Scientist: The target is a Dabb family protein from a Clostridiaceae bacterium.

Target sequence: MLKHIVLWTLKKSFSHEEKEQAMTKMIQKLGALPELIPFIREFDVVQNVNHDGRNMEIALISAFDSLEDLDRYAVHPDHKKVAEFISTVVETRAAIDYETN

Starting nanobody: QVQLQESGGGLVQPGGSLRLSCAASGFTSSIIFMGWFRQAPGKEREFVAASSIGVDNTNYADSVKGRFTISTDNAKNTVYLQMNSLNSGDTAVYYCAARVNFNARGTSPETFDYWGQGTQVTVSS

Predicted structure:
């Protein structure tokens, strides 16, 4: 099992309302991917609840059978469309990929 | 409190049309998939149509393809079902359903997390 975890912050220029709207759209668009991409094994999009200013704001927690399937996900047309939208609202991105049993 | 509120049901003649609406409110989790089911007296609840929210991905039961159209208004958290060329076989209570679970897939009723109370559609001559 390959875990793919991505963390984001939203654009610093966004007002509170703009961040909430962008967050909702991002979650909805990411949330459509498991229906469209059958080889995703686990998928969760979660929001940060500790607002002391040190944390990232939104995370994807996902799993695949292999690095090969993660590559297939990365180039999948529906993922690319969602990634394009995310690029319009995100300030920073961090990711880690790791194996579990 | 989470609520799905259907509207637009009623009595219609064969060949007629109706437009159902389902408004979602009170959700703390984002809705990612919405759909319509129906149940006629003495029958099991059956899938009619469903759509992903925020992307163009729609699904229809074979019995309604070409006659029914699902659409969404994401700004209003609302899903619609345009029902054309109605016949007596379409008489049922129509239920709105919503999914917030990222790990559920498909169009079986157990894959939906929330349900409306239903709206009656009656097709009679």
């Amino acid at each position: 099992m390959l875990k793919h975890i991505v963390l984001w912050t939203l654009k610093k220029s966004f007002s509170h309302e703009e961040k909430e709207q962008a967050m909702t759209k991002m979650i909805q668009k990411l949330g459509a991917l498991p229906e469209l991409i059958p080889f995703i094994r686990e998928f969760d999009v979660v929001q940060n609840v500790n607002h002391d200013g040190r944390n990232m704001e939104i995370a994807l927690i996902s799993a695949f059978d292999s690095l090969e399937d993660l590559d297939r996900y990365a180039v999948h047309p529906d993922h690319k469309k969602v990634a394009e939208f995310i690029s319009t609202v995100v300030e920073t991105r961090a990711a880690i990929d790791y194996e579990t049993n | 409190q989470v609520q799905l509120q259907e509207s637009g049901g009623g009595l219609v003649q064969p060949g007629g049309s109706l437009r159902l609406s389902c408004a979602a409110s009170g959700f703390t989790s984002s809705i990612i998939f919405m759909g319509w089911f129906r149940q006629a007296p003495g029958k099991e609840r059956e899938f009619v149509a469903a759509s992903s929210i925020g992307v163009d991905n729609t699904n229809y039961a074979d019995s309604v393809k070409g006659r029914f159209t699902i659409s969404t208004d994401n700004a209003k958290n609302t899903v619609y079902l345009q029902m054309n060329s109605l016949n007596s076989g379409d008489t049922a209570v129509y239920y709105c359903a919503a999914r917030v679970n990222f790990n559920a897939r498909g169009t079986s009723p157990e894959t939906f997390d929330y349900w409306g109370q239903g709206t009656q559609v009656t097709v009679s001559s």

The structures and binding effects here are model predictions, so experiments might show otherwise.

Ser30Tyr in the binder's CDR1: good idea or bad idea for binding?

Colleague: Good idea; predicted affinity rises. Serine rests against the target's Ile27. Tyrosine keeps that contact, reaches target residues Thr24 and Gln47, and hydrogen bonds to the latter. Binder Ile31 also gains a backbone hydrogen bond to target Gln28. The larger ring probably helps by spanning from helix to strand. This becomes the current lead.

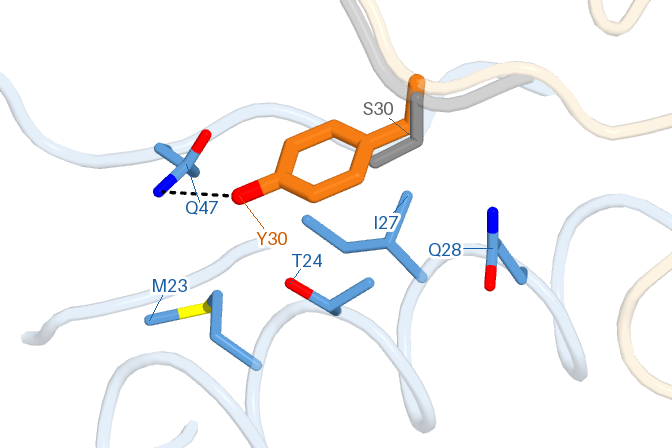
Ser30Tyr, with the old side chain gray, the new one orange, and target residues including Thr24, Ile27 and Gln47 blue. Only one of the repeated predictions is pictured each time, with dashes for its possible hydrogen bonds; a bond that most other predictions lack is treated as absent in the text.

Scientist: Rate Arg105Phe in CDR3: helps, hurts, or neutral?

Colleague: It hurts predicted binding badly. Arginine lies against target Pro34 and hydrogen bonds to the target backbone at Pro34 and Ile40. Phenylalanine's ring cannot donate those bonds, which may be why the variant has no reliable docking position.

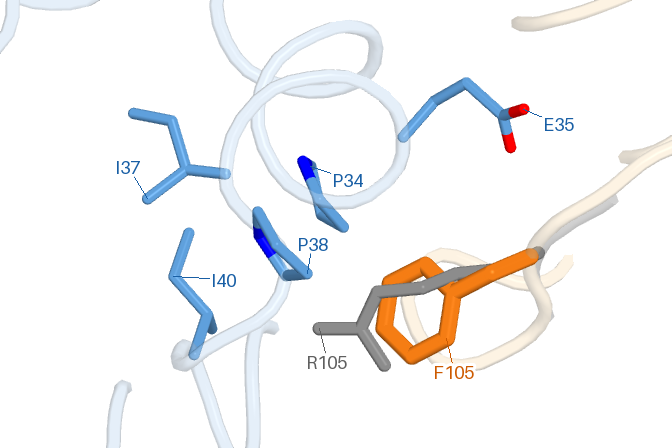
Arg105Phe beside target Pro34, Pro38 and Ile40.

Scientist: Can I order Tyr30Val with Gly54Arg without worrying about losing binding?

Colleague: No, binding is expected to drop sharply. Valine is probably too short to replace tyrosine's contacts. In CDR2, Gly54 makes a backbone hydrogen bond to target Lys29, and arginine might crowd that spot or repel the lysine. The complex is too uncertain to tell which mutation matters more.

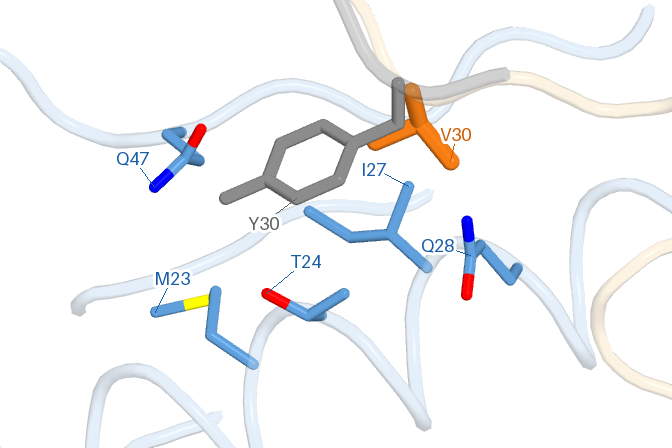
Tyr30Val overlaid on the earlier design's pose, near target Thr24, Ile27 and Gln47.

Scientist: Does Ser52Tyr with Gly54Ala, both in CDR2, leave binding unchanged?

Colleague: No, computed binding goes down. Ser52 only grazes target Ala32, whereas tyrosine packs there and against target Glu35, adding a hydrogen bond to the glutamate. Ala54 keeps the backbone bond and contacts target Gln28 and Lys29. But binder Arg99 loses its salt bridge to Glu35, and binder Asn57 leaves target Leu36. Those losses seem to outweigh the local gains.

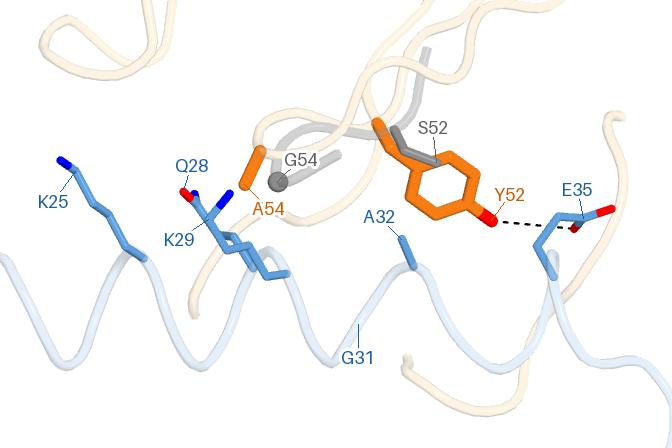
Ser52Tyr and Gly54Ala with target Gln28, Lys29, Ala32 and Glu35.

Scientist: Should Ile31Asn with Ile53Asn be considered a gain-of-binding variant?

Colleague: No, it is predicted to lose binding heavily. Both isoleucines meet target Gln28, Ile31 through a backbone hydrogen bond and Ile53 through packing. Polar asparagines may support CDR1 and CDR2 less well, though there is no dependable structure to confirm that.

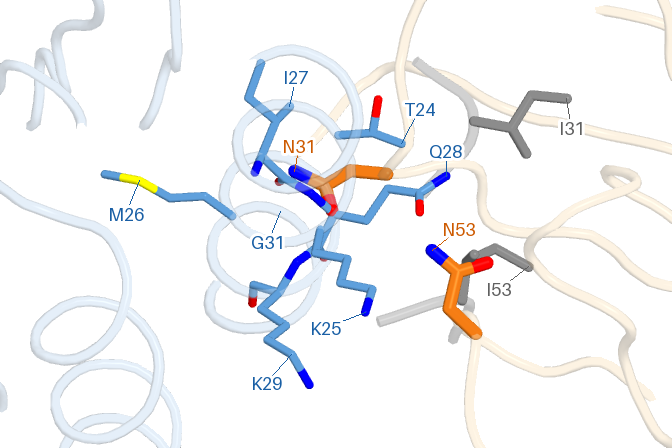
Ile31Asn and Ile53Asn overlaid on the earlier design's pose, around target Ile27, Gln28 and Lys29.

Scientist: Asn57Asp in CDR2 with Phe102Leu in CDR3: good idea or bad?

Colleague: Bad idea; modelled binding falls a long way. Phe102 covers the target's Ile27 and Gly31 on the helix and Phe43, Asp44 and Val45 on the strand. Leucine no longer reaches Ile27. Asp57 still touches target Leu36, but its charge may be unwelcome near target Glu35. Either mutation could be responsible.

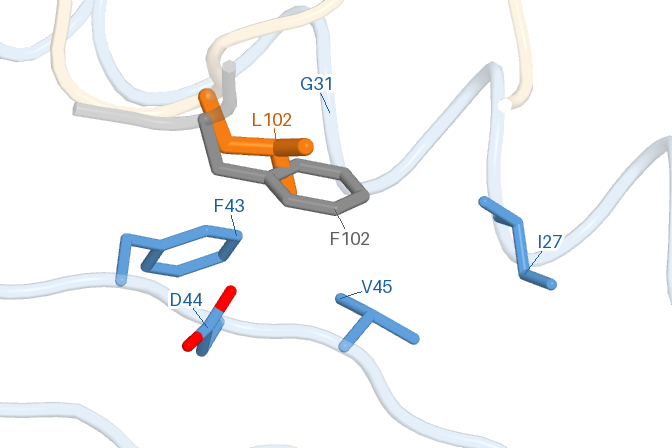
Phe102Leu among target Ile27, Gly31, Phe43, Asp44 and Val45.

Scientist: How would you rate Phe102Gly with Gly106Ser?

Colleague: It hurts severely in the prediction, and the binder cannot be placed with confidence. Glycine removes the ring that joins the target's helix and strand. Serine may also disturb the CDR3 shape that lets Gly106 make its backbone hydrogen bond to target Glu35.

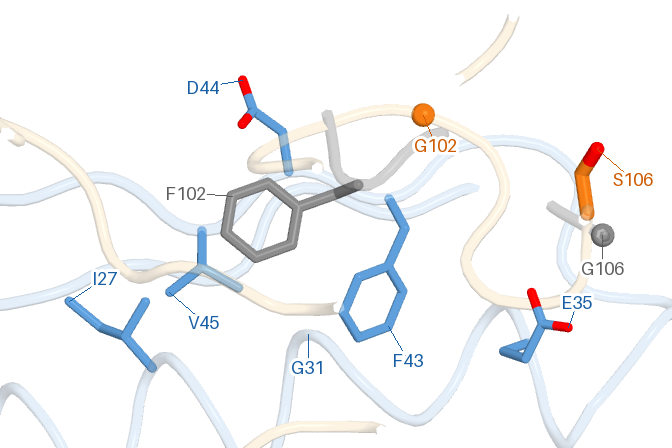
Phe102Gly and Gly106Ser overlaid on the earlier design's pose, with target Ile27, Glu35 and Phe43.

Scientist: Could I order Tyr30Leu with Asn103Asp and keep binding?

Colleague: No, a large loss is predicted, with no trustworthy arrangement of the complex. Leucine lacks tyrosine's reach and hydroxyl. In CDR3, Asn103 hydrogen bonds to the backbone of target Phe43, and aspartate might be repelled by the neighboring target Glu42 and Asp44. This trial cannot separate the two effects.

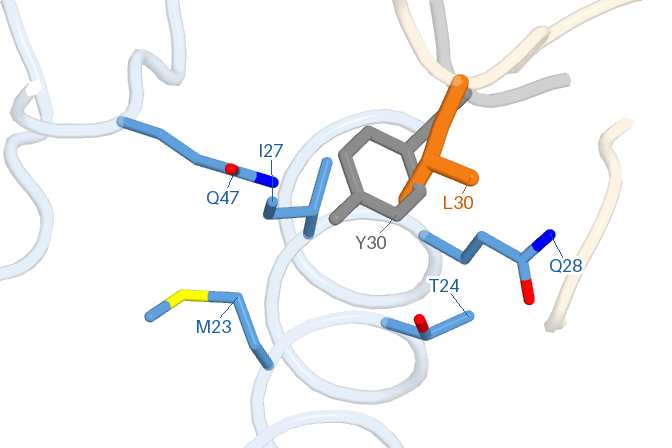
Tyr30Leu near target Thr24, Ile27 and Gln47.

Scientist: Does binding stay the same with Tyr30Trp and Phe102Gln?

Colleague: No, predicted binding goes down. Tryptophan keeps tyrosine's packing partners and hydrogen bonds to target Thr24 instead of Gln47. Gln102 bonds to the backbone of target Val45, and binder Asn103 gains a bond to target Asp44. Yet position 102 loses target Ile27, Gly31 and Phe43, suggesting that polar bonds are a poor trade for that packing.

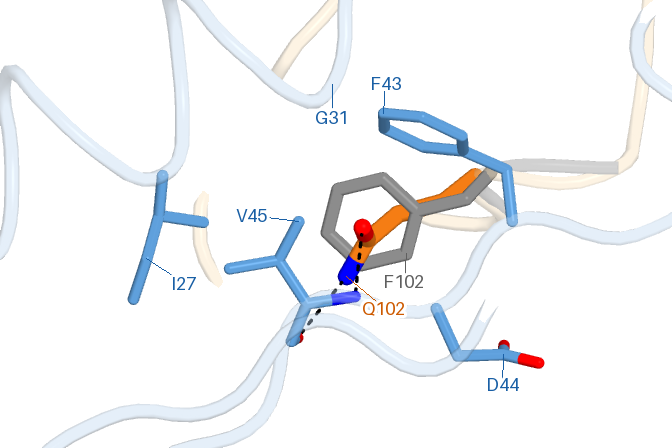
Phe102Gln with target Ile27, Gly31, Phe43, Asp44 and Val45.

Scientist: Does Arg99His with Arg105Trp, both in CDR3, count as a gain of binding?

Colleague: No, the computed loss is large, and the binder's placement is uncertain. Histidine is short and mostly neutral, an unlikely substitute in the salt bridge to target Glu35. Tryptophan probably cannot reproduce Arg105's bonds to the target backbone.

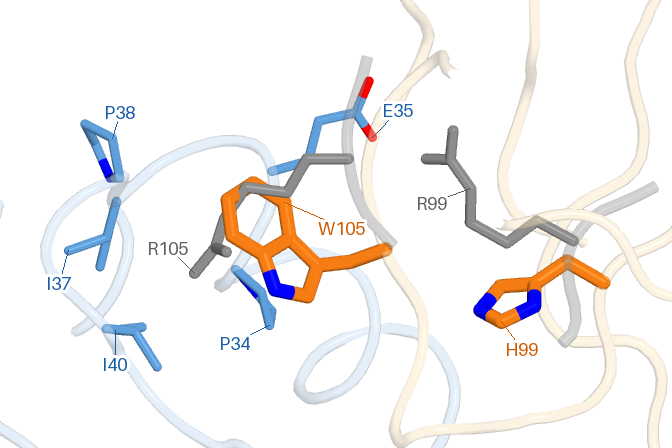
Arg99His and Arg105Trp beside target Pro34, Glu35 and Ile40.

Scientist: Ile53Tyr alone: good idea or bad?

Colleague: Bad idea; predicted binding drops. Both side chains sit against target Gln28, so the contacts don't explain it.

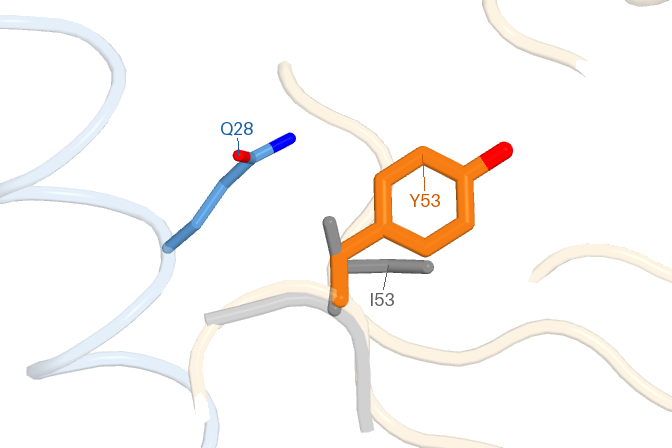
Ile53Tyr next to target Gln28.

Scientist: Rate Phe33Tyr in CDR1 with Ala104Tyr in CDR3.

Colleague: About neutral, as modelled. Either ring at 33 only brushes target Glu35. Ala104 also skims that residue, while Tyr104 finds no consistent partner. Neither position seems to contribute much here, and the current lead still carries only Ser30Tyr.

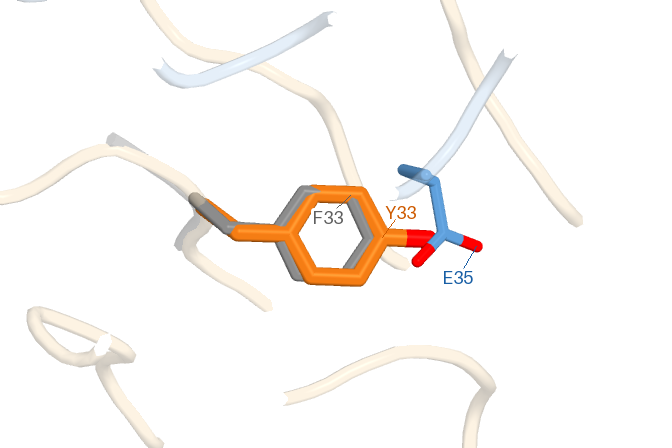
Phe33Tyr next to target Glu35.

Scientist: Can I order Ile32Met with Asn57Tyr without risking binding?

Colleague: Yes, going by the prediction, binding should improve. In CDR1, methionine keeps isoleucine's contact with target Gly31. Tyr57 retains target Leu36 and extends over Glu35, while binder Phe33 now settles against target Ala32. Broader coverage of the helical surface is a plausible reason, though the credit belongs to the pair. Both join the current lead.

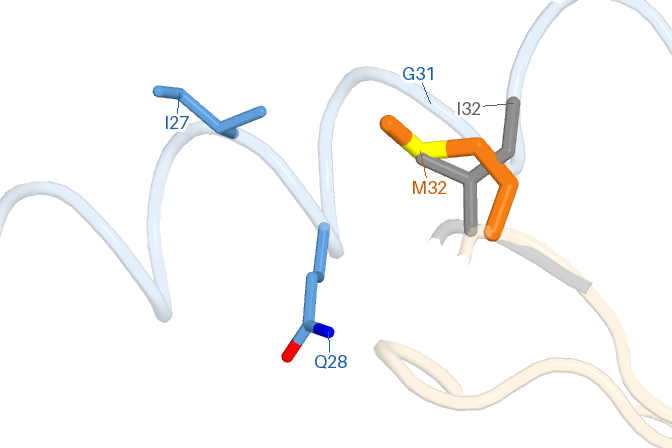
Ile32Met with target Ile27, Gln28 and Gly31.

Scientist: Does Ile53Leu with Asn103Trp leave binding unchanged?

Colleague: No, predicted binding goes up. The direct contacts don't explain why: Leu53 has less contact with target Gln28 than isoleucine, and Trp103 merely grazes target Phe43, giving up asparagine's hydrogen bond. Binder Met32 does gain target Ile27, so the loops may sit more snugly. Both mutations carry forward into the current lead.

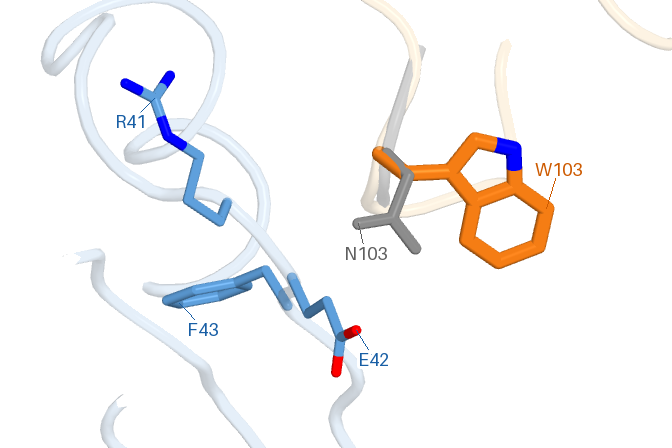
Asn103Trp beside target Arg41, Glu42 and Phe43.

Scientist: Is Val55Thr with Arg99Lys a gain-of-binding variant?

Colleague: No, expected binding is far weaker. Val55 in CDR2 nestles against target Lys29 and Ala32, which the more polar threonine hardly reaches. Lysine keeps the positive charge but loses the salt bridge to target Glu35, perhaps because it lacks arginine's length and forked tip. Binder Trp103 picks up target Arg41 and Glu42, apparently too little to compensate.

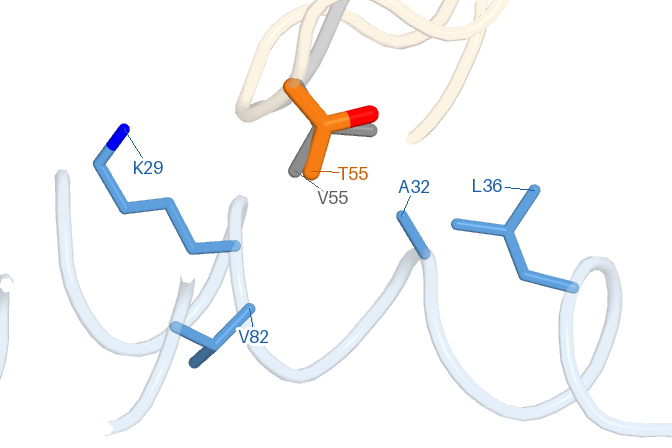
Val55Thr among target Lys29, Ala32, Leu36 and Val82.

Scientist: Tyr30Asp with Phe33Tyr: good idea or bad?

Colleague: Bad idea; computed binding falls steeply, and no convincing complex emerges. Aspartate puts a short, charged group where a ring covers target Thr24, Ile27 and Gln47. That is the likelier cause, since Phe33Tyr appears in an earlier neutral pair. However, Phe33 now lies against target Ala32 and Glu35, so an added hydroxyl could matter too.

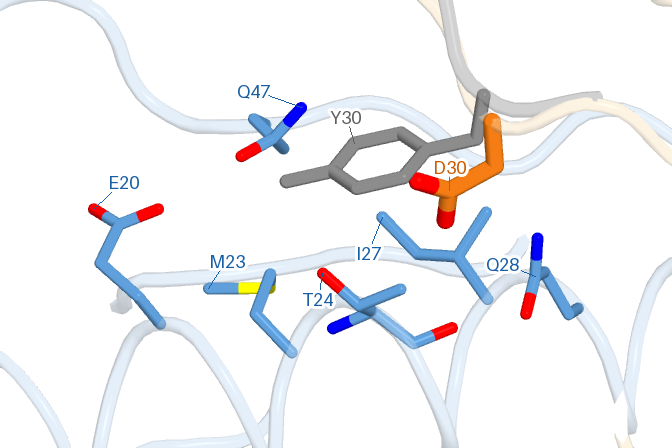
Tyr30Asp overlaid on the earlier design's pose, near target Glu20, Thr24, Ile27 and Gln47.

Scientist: Which design is best overall?

Colleague: The one carrying Ser30Tyr, Ile32Met, Ile53Leu, Asn57Tyr and Asn103Trp. It is predicted to bind far better than the start, with a confidently modelled interface.

Final sequence: QVQLQESGGGLVQPGGSLRLSCAASGFTSYIMFMGWFRQAPGKEREFVAASSLGVDYTNYADSVKGRFTISTDNAKNTVYLQMNSLNSGDTAVYYCAARVNFWARGTSPETFDYWGQGTQVTVSS

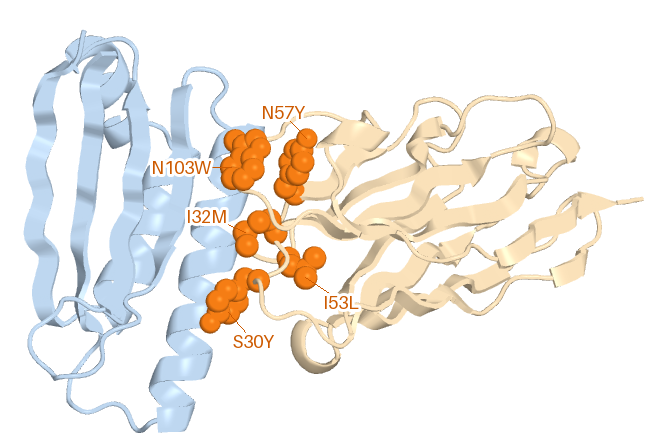
The final complex, with the target pale blue, the binder pale orange and side chains that differ from the start as orange spheres.

Scientist: What does this target want from a binder?

Colleague: The predictions favor broad packing along the target's helical surface from Thr24 to Leu36. The binder supplies it through aromatic rings at 30, 33 and 57 and nonpolar Met32 and Val55, while Phe102 bridges to the target's strand. Among the gains, only Tyr30 is isolated by its own trial.

They also favor keeping the binder's polar anchors: Arg99 for target Glu35, Arg105 for the target backbone at Pro34 and Ile40, and the backbone bonds at Ile31, Gly54 and Gly106. Asn103's bond appears dispensable, at least with Trp103 and Leu53 together.

They argue against phenylalanine at binder position 105 and tyrosine at 53. With less certainty, because the mutations come in pairs, they also argue against shrinking the rings at 30 or 102, replacing either glycine, adding acidic side chains at 30, 57 or 103, and gaining new contacts at the cost of Arg99's salt bridge.